A nanobody against a Uma2 family endonuclease

The target is a Uma2 family endonuclease from Methylococcaceae, possibly a single domain of it.

Target sequence: MRLTHFLSALVFGKAIVSVQNPLQLGDLSEPEPDFTLLKPNADFYCSRHPNANDVLLLIEVADSSLSFDQNQKLRLYATHNIPEYWLMNLNDPCVEIYRQPHGDCYGEKTALRVGDSITLSQLDQITINIADIL

Starting nanobody, numbered sequentially along the chain: QVQLVESGGGLVQAGGSLRLSCAASGSISSFSVAGWYRQAPGKQRELVAAIFRSGTTNYADSVKGRFTISRDNAKNTVYLQMNSLKPGDTAVYYCNLYKLGAYYDIDYWGQGTQVTVSS

Backbone model:
């Protein structure tokens, strides 16, 4: 999977990188996000699926930010208080950064492009250049 | 193609220092991550240190405070300053450069340099 090496090196010893694995969101939802950065866990979530409280960052990769499926995912993640959500649009190359979940939406949205950088909200010593992930 | 050549390894007594260098045959400025990995006999290769174009660095817990990674884009070289060496640091050290490609990740590795720390 693209980005697995990058993310693994970036957060080694600080978070667990999960790739297309189940995330338990309430009783009725178990999405498989493209990437999730999870809080450290001794058995690497072998004994249970991670839940919303384990998530530091959730990343979905798409070729469009306007699909019905992507809109449903955004509401799902906000409803379950995922603290930072990224929608990576590979075709209009940008990263939409969502923070401050409240109800079924996020109070903050920023679109970043090549040339921009961002510091993770839940891992405050990690800065990423957008050029490195698009 | 970029070729990576490590140097600066060798035999050193515990408590000593070494500086590893990784010379690239081409520009390193386009690579998003430069890293040093190590592999001891009978063990899997493990990340030691990484430096990102953003300036973010990450270190294995076992080397924090003792090792420092840096990159010099003008010289196309990545360094690992290794201080307060311990016998447990004995391994082959590999340089790595990584970036996203259009269809697949672009990932280059050096041939490795041996570091041996005697007690």
């Amino acid at each position: 999977m693209r980005l697995t090496h990058f993310l693994s090196a970036l957060v080694f010893g600080k978070a667990i990188v999960s790739v297309q694995n189940p995330l338990q969101l309430g009783d009725l939802s178990e999405p498989e996000p493209d990437f999730t950065l999870l809080k450290p866990n001794a058995d690497f979530y072998c004994s249970r699926h991670p839940n919303a409280n384990d998530v530091l960052l959730l990343i979905e990769v798409a070729d469009s930010s306007l699909s019905f499926d992507q809109n449903q995912k955004l509401r799902l993640y906000a409803t379950h208080n995922i603290p930072e959500y990224w929608l990576m649009n590979l075709n209009d190359p940008c990263v939409e950064i969502y923070r401050q979940p409240h109800g079924d939406c996020y109070g903050e949205k920023t679109a970043l492009r090549v040339g921009d950088s961002i510091t993770l909200s839940q891992l405050d010593q990690i800065t990423i250049n957008i050029a490195d992930i698009l | 193609q970029v070729q990576l050549v490590e140097s600066g390894g060798g035999l050193v007594q515990a408590g000593g220092s070494l500086r590893l260098s990784c010379a690239a045959s081409g520009s390193i400025s386009s690579f998003s991550v430069a890293g040093w990995y190590r592999q001891a006999p009978g063990k899997q290769r493990e990340l030691v240190a990484a430096i990102f174009r953003s300036g973010t660095t990450n270190y294995a817990d076992s080397v924090k405070g003792r090792f420092t990674i840096s990159r010099d884009n003008a010289k196309n070289t990545v360094y690992l300053q290794m201080n307060s060496l311990k016998p447990g640091d004995t391994a082959v050290y590999y340089c790595n450069l990584y970036k996203l490609g259009a269809y697949y990740d672009i990932d280059y590795w050096g041939q490795g340099t041996q570091v041996t720390v005697s007690s």

All structures and outcomes here are computed predictions, and none has been confirmed by experiment.

The first variant, S32->A in the nanobody's CDR1, is predicted to gain affinity. Alanine rests against target F6 and D132 just as serine does. The contacts do not explain the gain, although a methyl group may suit the phenylalanine ring better than a hydroxyl. This variant becomes the working design.

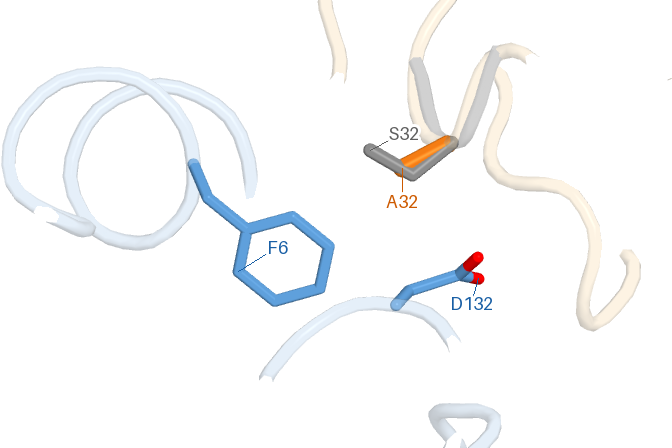
S32->A beside target F6 and D132, with the old side chain in gray, the new one in orange and target residues in blue. In every panel, a dashed line is a polar contact in that particular model; the description keeps to bonds found in a majority of the models.

R53->Y, in CDR2, is expected to weaken binding greatly. Arginine lies against target D132 and forms a salt bridge with it. With tyrosine no reliable binding pose emerges, so any cause is an inference: a bulky, rigid ring may fit poorly beside the carboxylate. R53 stays.

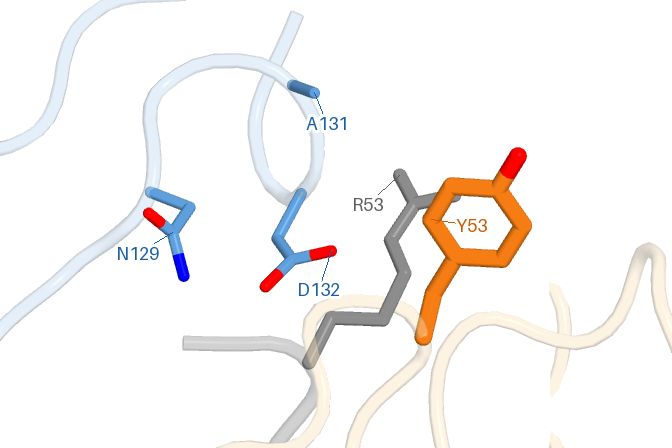
R53->Y with target N129, A131 and D132.

For L100->Y, in CDR3, the predicted effect on binding is strongly unfavorable. Leucine nestles against target R2, L3 and I133. Tyrosine keeps the first two, adds a hydrogen bond to R2 and touches L134, but loses I133. The aliphatic fit seems to matter more than the added bond, and leucine is retained.

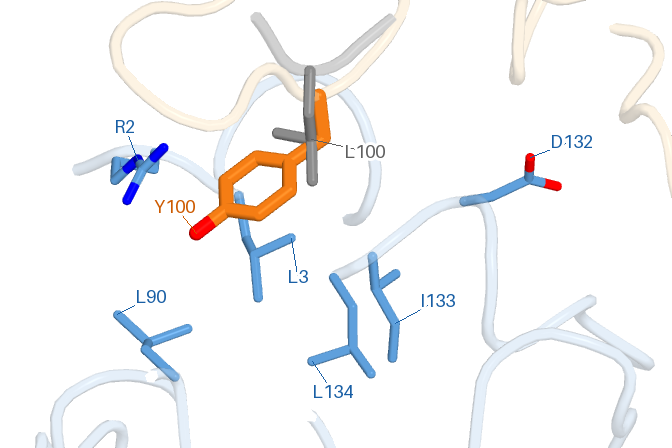
L100->Y with target R2, L3, I133 and L134.

D107->S, also in CDR3, probably makes no difference to predicted affinity. Aspartate only grazes target H5, and serine has no lasting contact, so little is at stake. The working design is unchanged.

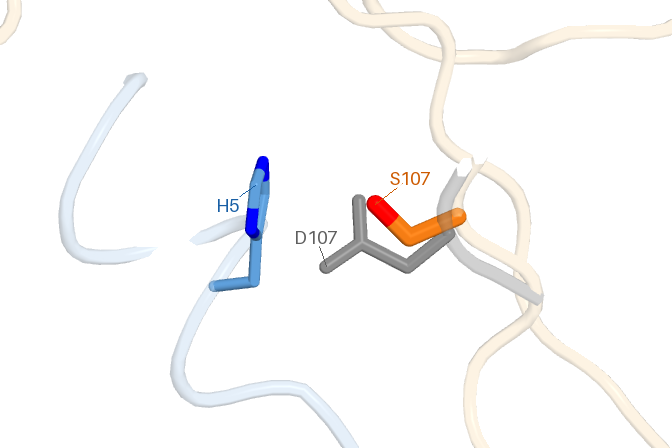
D107->S with target H5.

Pairing F52->V in CDR2 with Y98->I in CDR3 gives a computed outcome that is sharply negative for binding. In the working design, F52 covers target F6, A9 and L10, while Y98 lies against H5 and F6 on the same helix. The variant has no dependable pose. Smaller, branched side chains may leave this surface poorly covered, but the two effects cannot be separated, and neither mutation is kept.

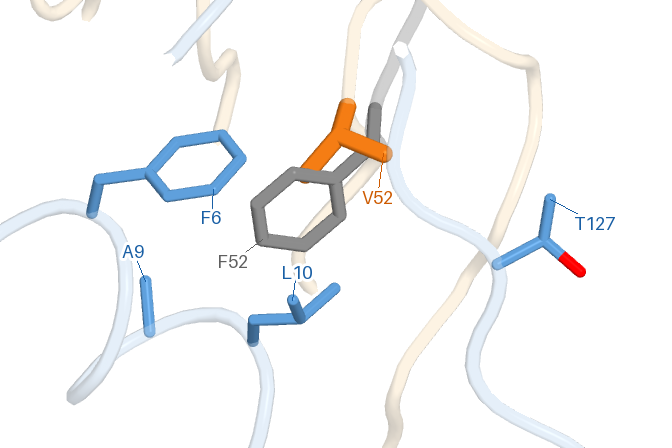
F52->V with target F6, A9, L10 and T127.

The R53->I variant is predicted to lose much of its affinity. As with tyrosine, no convincing pose is found. Isoleucine cannot replace arginine's salt bridge with any polar interaction, which may leave target D132 covered but without a partner. The mutation is dropped.

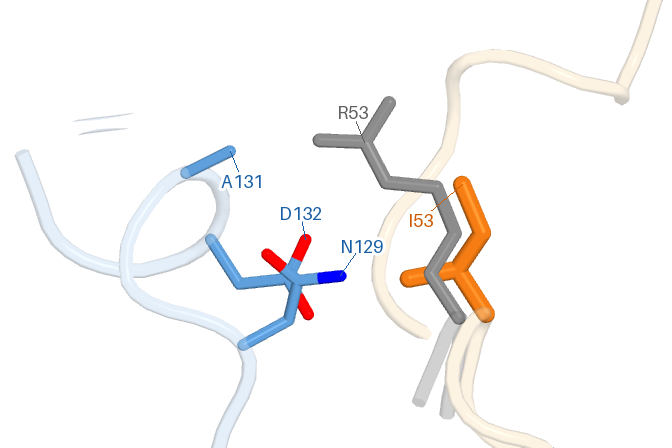
R53->I with target N129, A131 and D132.

T56->F in CDR2 and Y98->F in CDR3 are together expected to improve binding. Threonine touches target I126 and hydrogen bonds to the backbone of T127. Phenylalanine gives up that bond but spreads across L10, Q125 and I126, while F98 keeps tyrosine's contacts with H5 and F6. Elsewhere, nanobody N58 gains contact with target K14 but loses a hydrogen bond to the A9 backbone, nanobody V33 leaves F6, and nanobody Y37 loses its bond to H5. Wider nonpolar coverage at position 56 is a plausible cause, though neither mutation is tested alone. Both enter the working design.

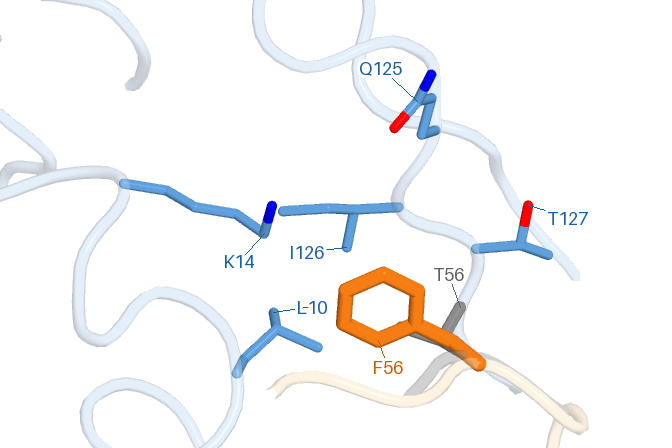
T56->F with target L10, Q125, I126 and T127.

For A102->R, in CDR3, the predicted effect on binding is essentially nil. Neither side chain makes steady contact with the target, so the new charge appears to have nothing to act on. Alanine stays.

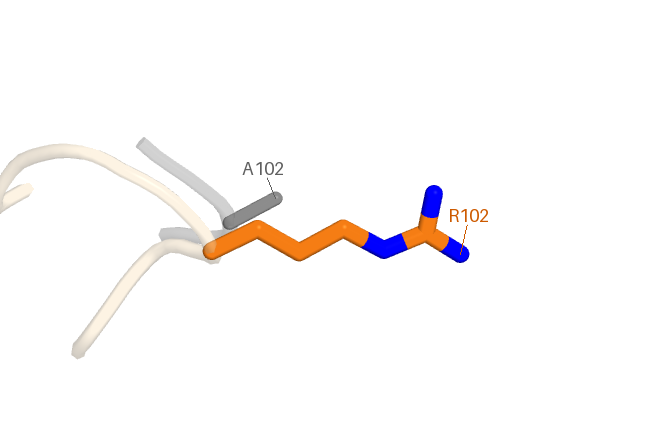
A102->R, with no target residue near enough to be drawn.

N58->T in CDR2, with D105->Q in CDR3, brings a large predicted loss of affinity. Asparagine hydrogen bonds to the backbone of target L10 and F12 and lies against F12 and K14. The shorter threonine merely brushes A9 and F12, and nanobody S54 also loses its packing against target T127. Position 105 remains marginal, skimming R2 before and M1 and R2 after. The missing backbone bonds are the likelier cause, and the pair is set aside.

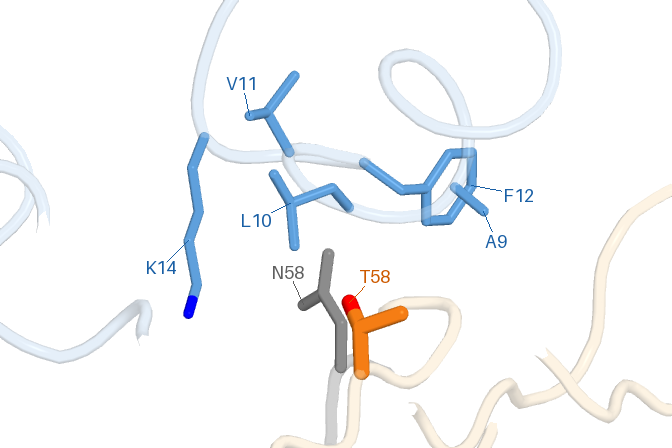
N58->T with target A9, L10, F12 and K14.

With F52->H and N58->D, both in CDR2, the computed outcome is strongly negative for binding, and no trustworthy pose remains. Histidine brings a polar ring to the nonpolar patch of target F6, A9 and L10. Aspartate has asparagine's shape but cannot donate hydrogen bonds to backbone carbonyls. Either change could be responsible, and neither is adopted.

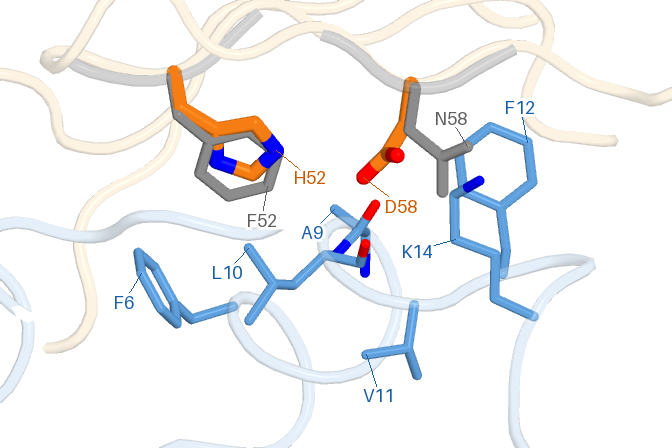
F52->H and N58->D laid onto the working design's pose, with target F6, A9, L10 and F12.

The Y59->R variant, in CDR2, is predicted to keep about the affinity of the working design. Tyrosine only skims target F12, and arginine finds no steady partner. Neighboring N58 trades its contact with target K14 for a bond to the A9 backbone, to little apparent effect. Y59 remains.

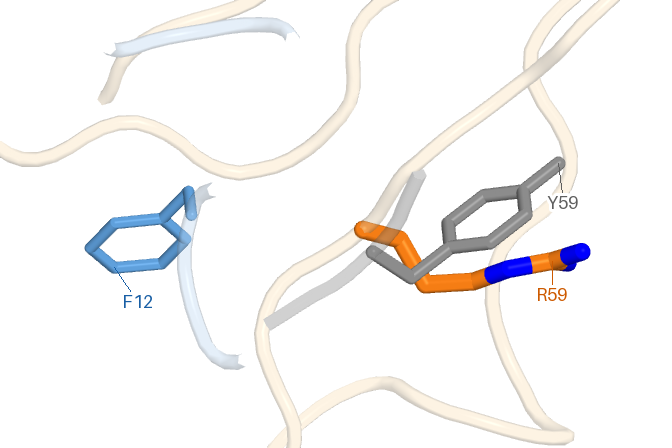
Y59->R with target F12.

N96->G and L100->I, both in CDR3, are together expected to weaken binding. Glycine removes asparagine's hydrogen bond to target H5. Leucine here touches R2 and I133, whereas isoleucine touches R2 and L3. Nanobody V33 and Y37 recover their contacts with F6 and H5, but N58 leaves target K14 and F98 leaves F6. The loss of I133 echoes the tyrosine variant, yet the missing bond to H5 could matter as much. Neither mutation is carried forward.

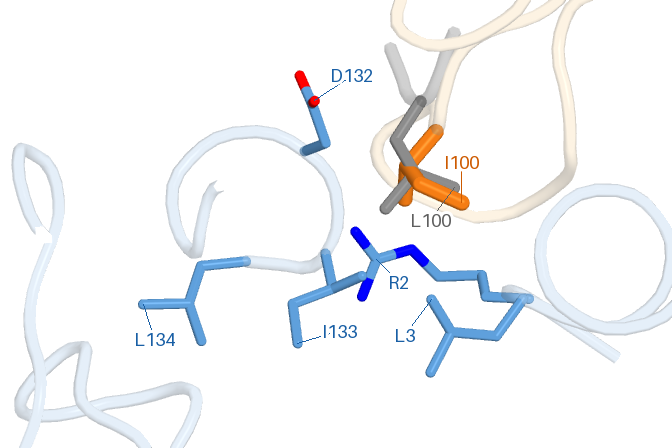
L100->I with target R2, L3, I133 and L134.

For Y59->M, the predicted effect on binding is negligible. Methionine, like tyrosine, makes only glancing contact with target F12, as befits a position at the rim of the interface. The working design stands.

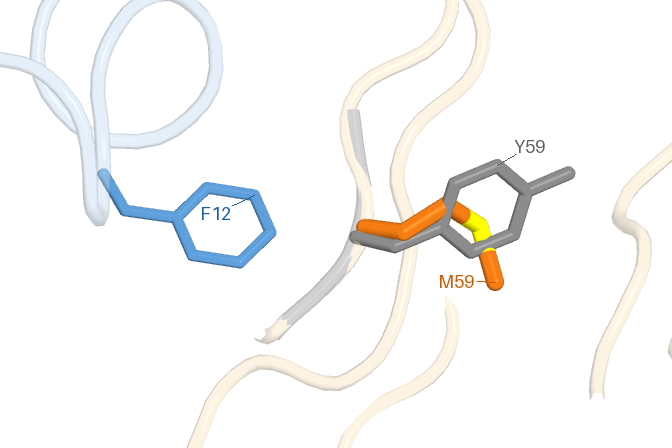
Y59->M with target F12.

R53->S brings a predicted gain in affinity. The salt bridge to target D132 gives way to hydrogen bonds with both N129 and D132, so a positive charge is evidently not required. Taken with the tyrosine and isoleucine variants, this suggests that the site wants a polar group that can be placed well, whether on a flexible chain or a very short one. Tyrosine has a hydroxyl too, but holds it at the far end of a rigid ring. S53 joins the working design.

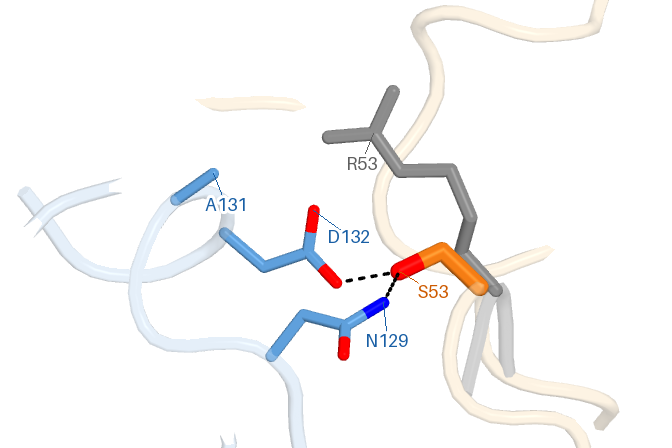
R53->S with target N129, A131 and D132.

Combining F98->W and D105->S in CDR3 gives a computed outcome that is flat for binding. F98 at this stage touches only target H5, and tryptophan reaches F6 as well. Serine, like aspartate, just grazes R2. Nanobody N58 adds hydrogen bonds to target K14 and the A9 backbone, and L100 reaches L134. These extra contacts yield no clear benefit, and the mutations are not kept.

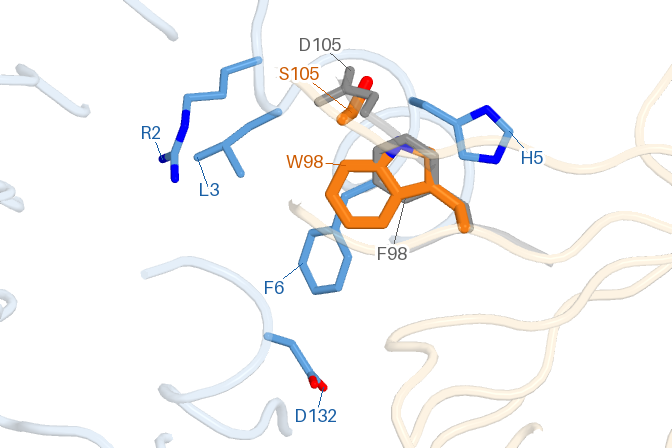
F98->W and D105->S with target R2, H5 and F6.

The variant with Y59->F in CDR2 and D105->N in CDR3 is predicted to hold its affinity about level. Position 59 loses its faint touch on target F12, while asparagine turns a marginal contact with R2 into a hydrogen bond to its backbone. N58 gains a bond to the A9 backbone and stops packing against F12. Both mutated positions look permissive, and the working design is left as it is.

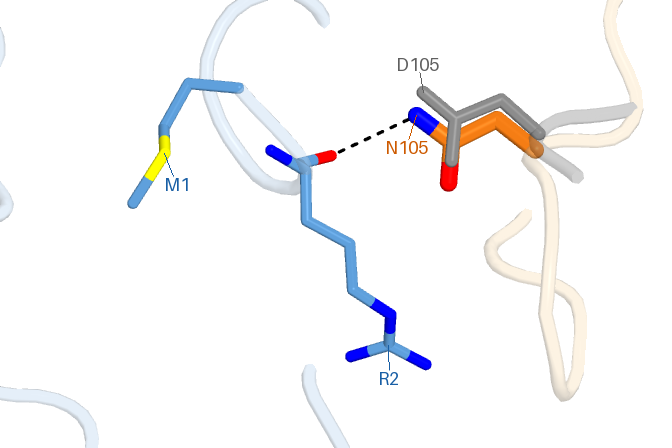
D105->N with target M1 and R2.

F56->P and Y59->R, both in CDR2, are together expected to weaken binding severely. Proline abandons the ring's contacts with target L10, Q125 and I126 and only brushes T127, while R59 again has no steady partner. N58 shifts as in the previous variant, and framework K64 no longer sits near the like charge of target K14. Because Y59->R alone was neutral in an earlier design, proline is the probable cause, through lost packing or a constrained backbone. Neither mutation is kept.

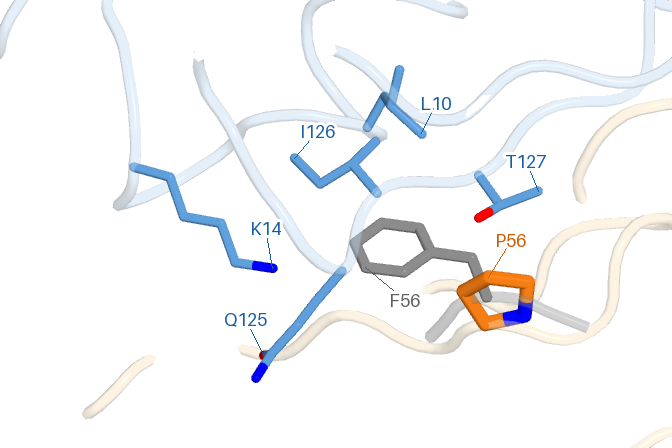
F56->P with target L10, Q125, I126 and T127.

The best design overall carries S32->A, R53->S, T56->F and Y98->F. It is predicted to bind far better than the starting nanobody, and its interface is modelled with confidence.

Final sequence: QVQLVESGGGLVQAGGSLRLSCAASGSISSFAVAGWYRQAPGKQRELVAAIFSSGFTNYADSVKGRFTISRDNAKNTVYLQMNSLKPGDTAVYYCNLFKLGAYYDIDYWGQGTQVTVSS

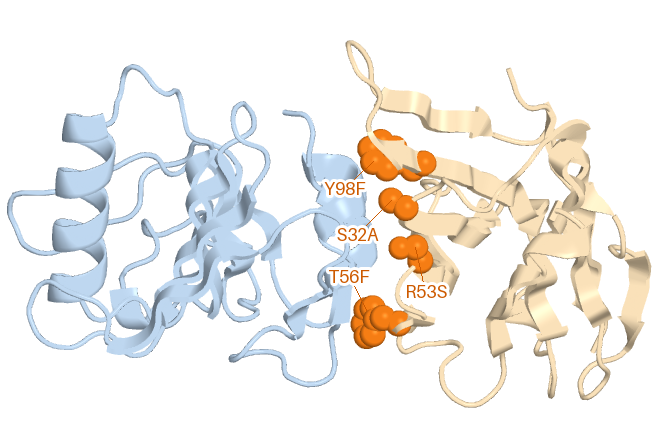
The final complex, with the target in pale blue, the nanobody in pale orange and the side chains that differ from the start as orange spheres.

The predictions favor a binder that covers the nonpolar face of the target helix bearing F6, A9 and L10 and places hydrogen bonds around it. On the nanobody, this means alanine at 32 against target F6, phenylalanine at 52 over all three residues, and phenylalanine at 56 bridging L10 to Q125 and I126, with framework L47 against A9 and F12. Position 98 suits an aromatic ring beside target H5, and position 100 suits leucine against R2, L3 and I133. The favored polar partners are serine at 53 for target N129 and D132, serine at 54 for the T127 backbone, asparagine at 58 for the L10 and F12 backbone, and asparagine at 96 for H5. The support for positions 52, 56, 58, 96 and 98 comes from paired mutations, and positions 47 and 54 were never varied.

The predictions disfavor bulky or hydrophobic replacements at 53, tyrosine at 100 and, most likely, proline at 56. They also disfavor variants that give up the phenylalanine at 52 or the asparagine at 58. Positions 59, 102, 105 and 107 appear to tolerate change but offer no predicted gain.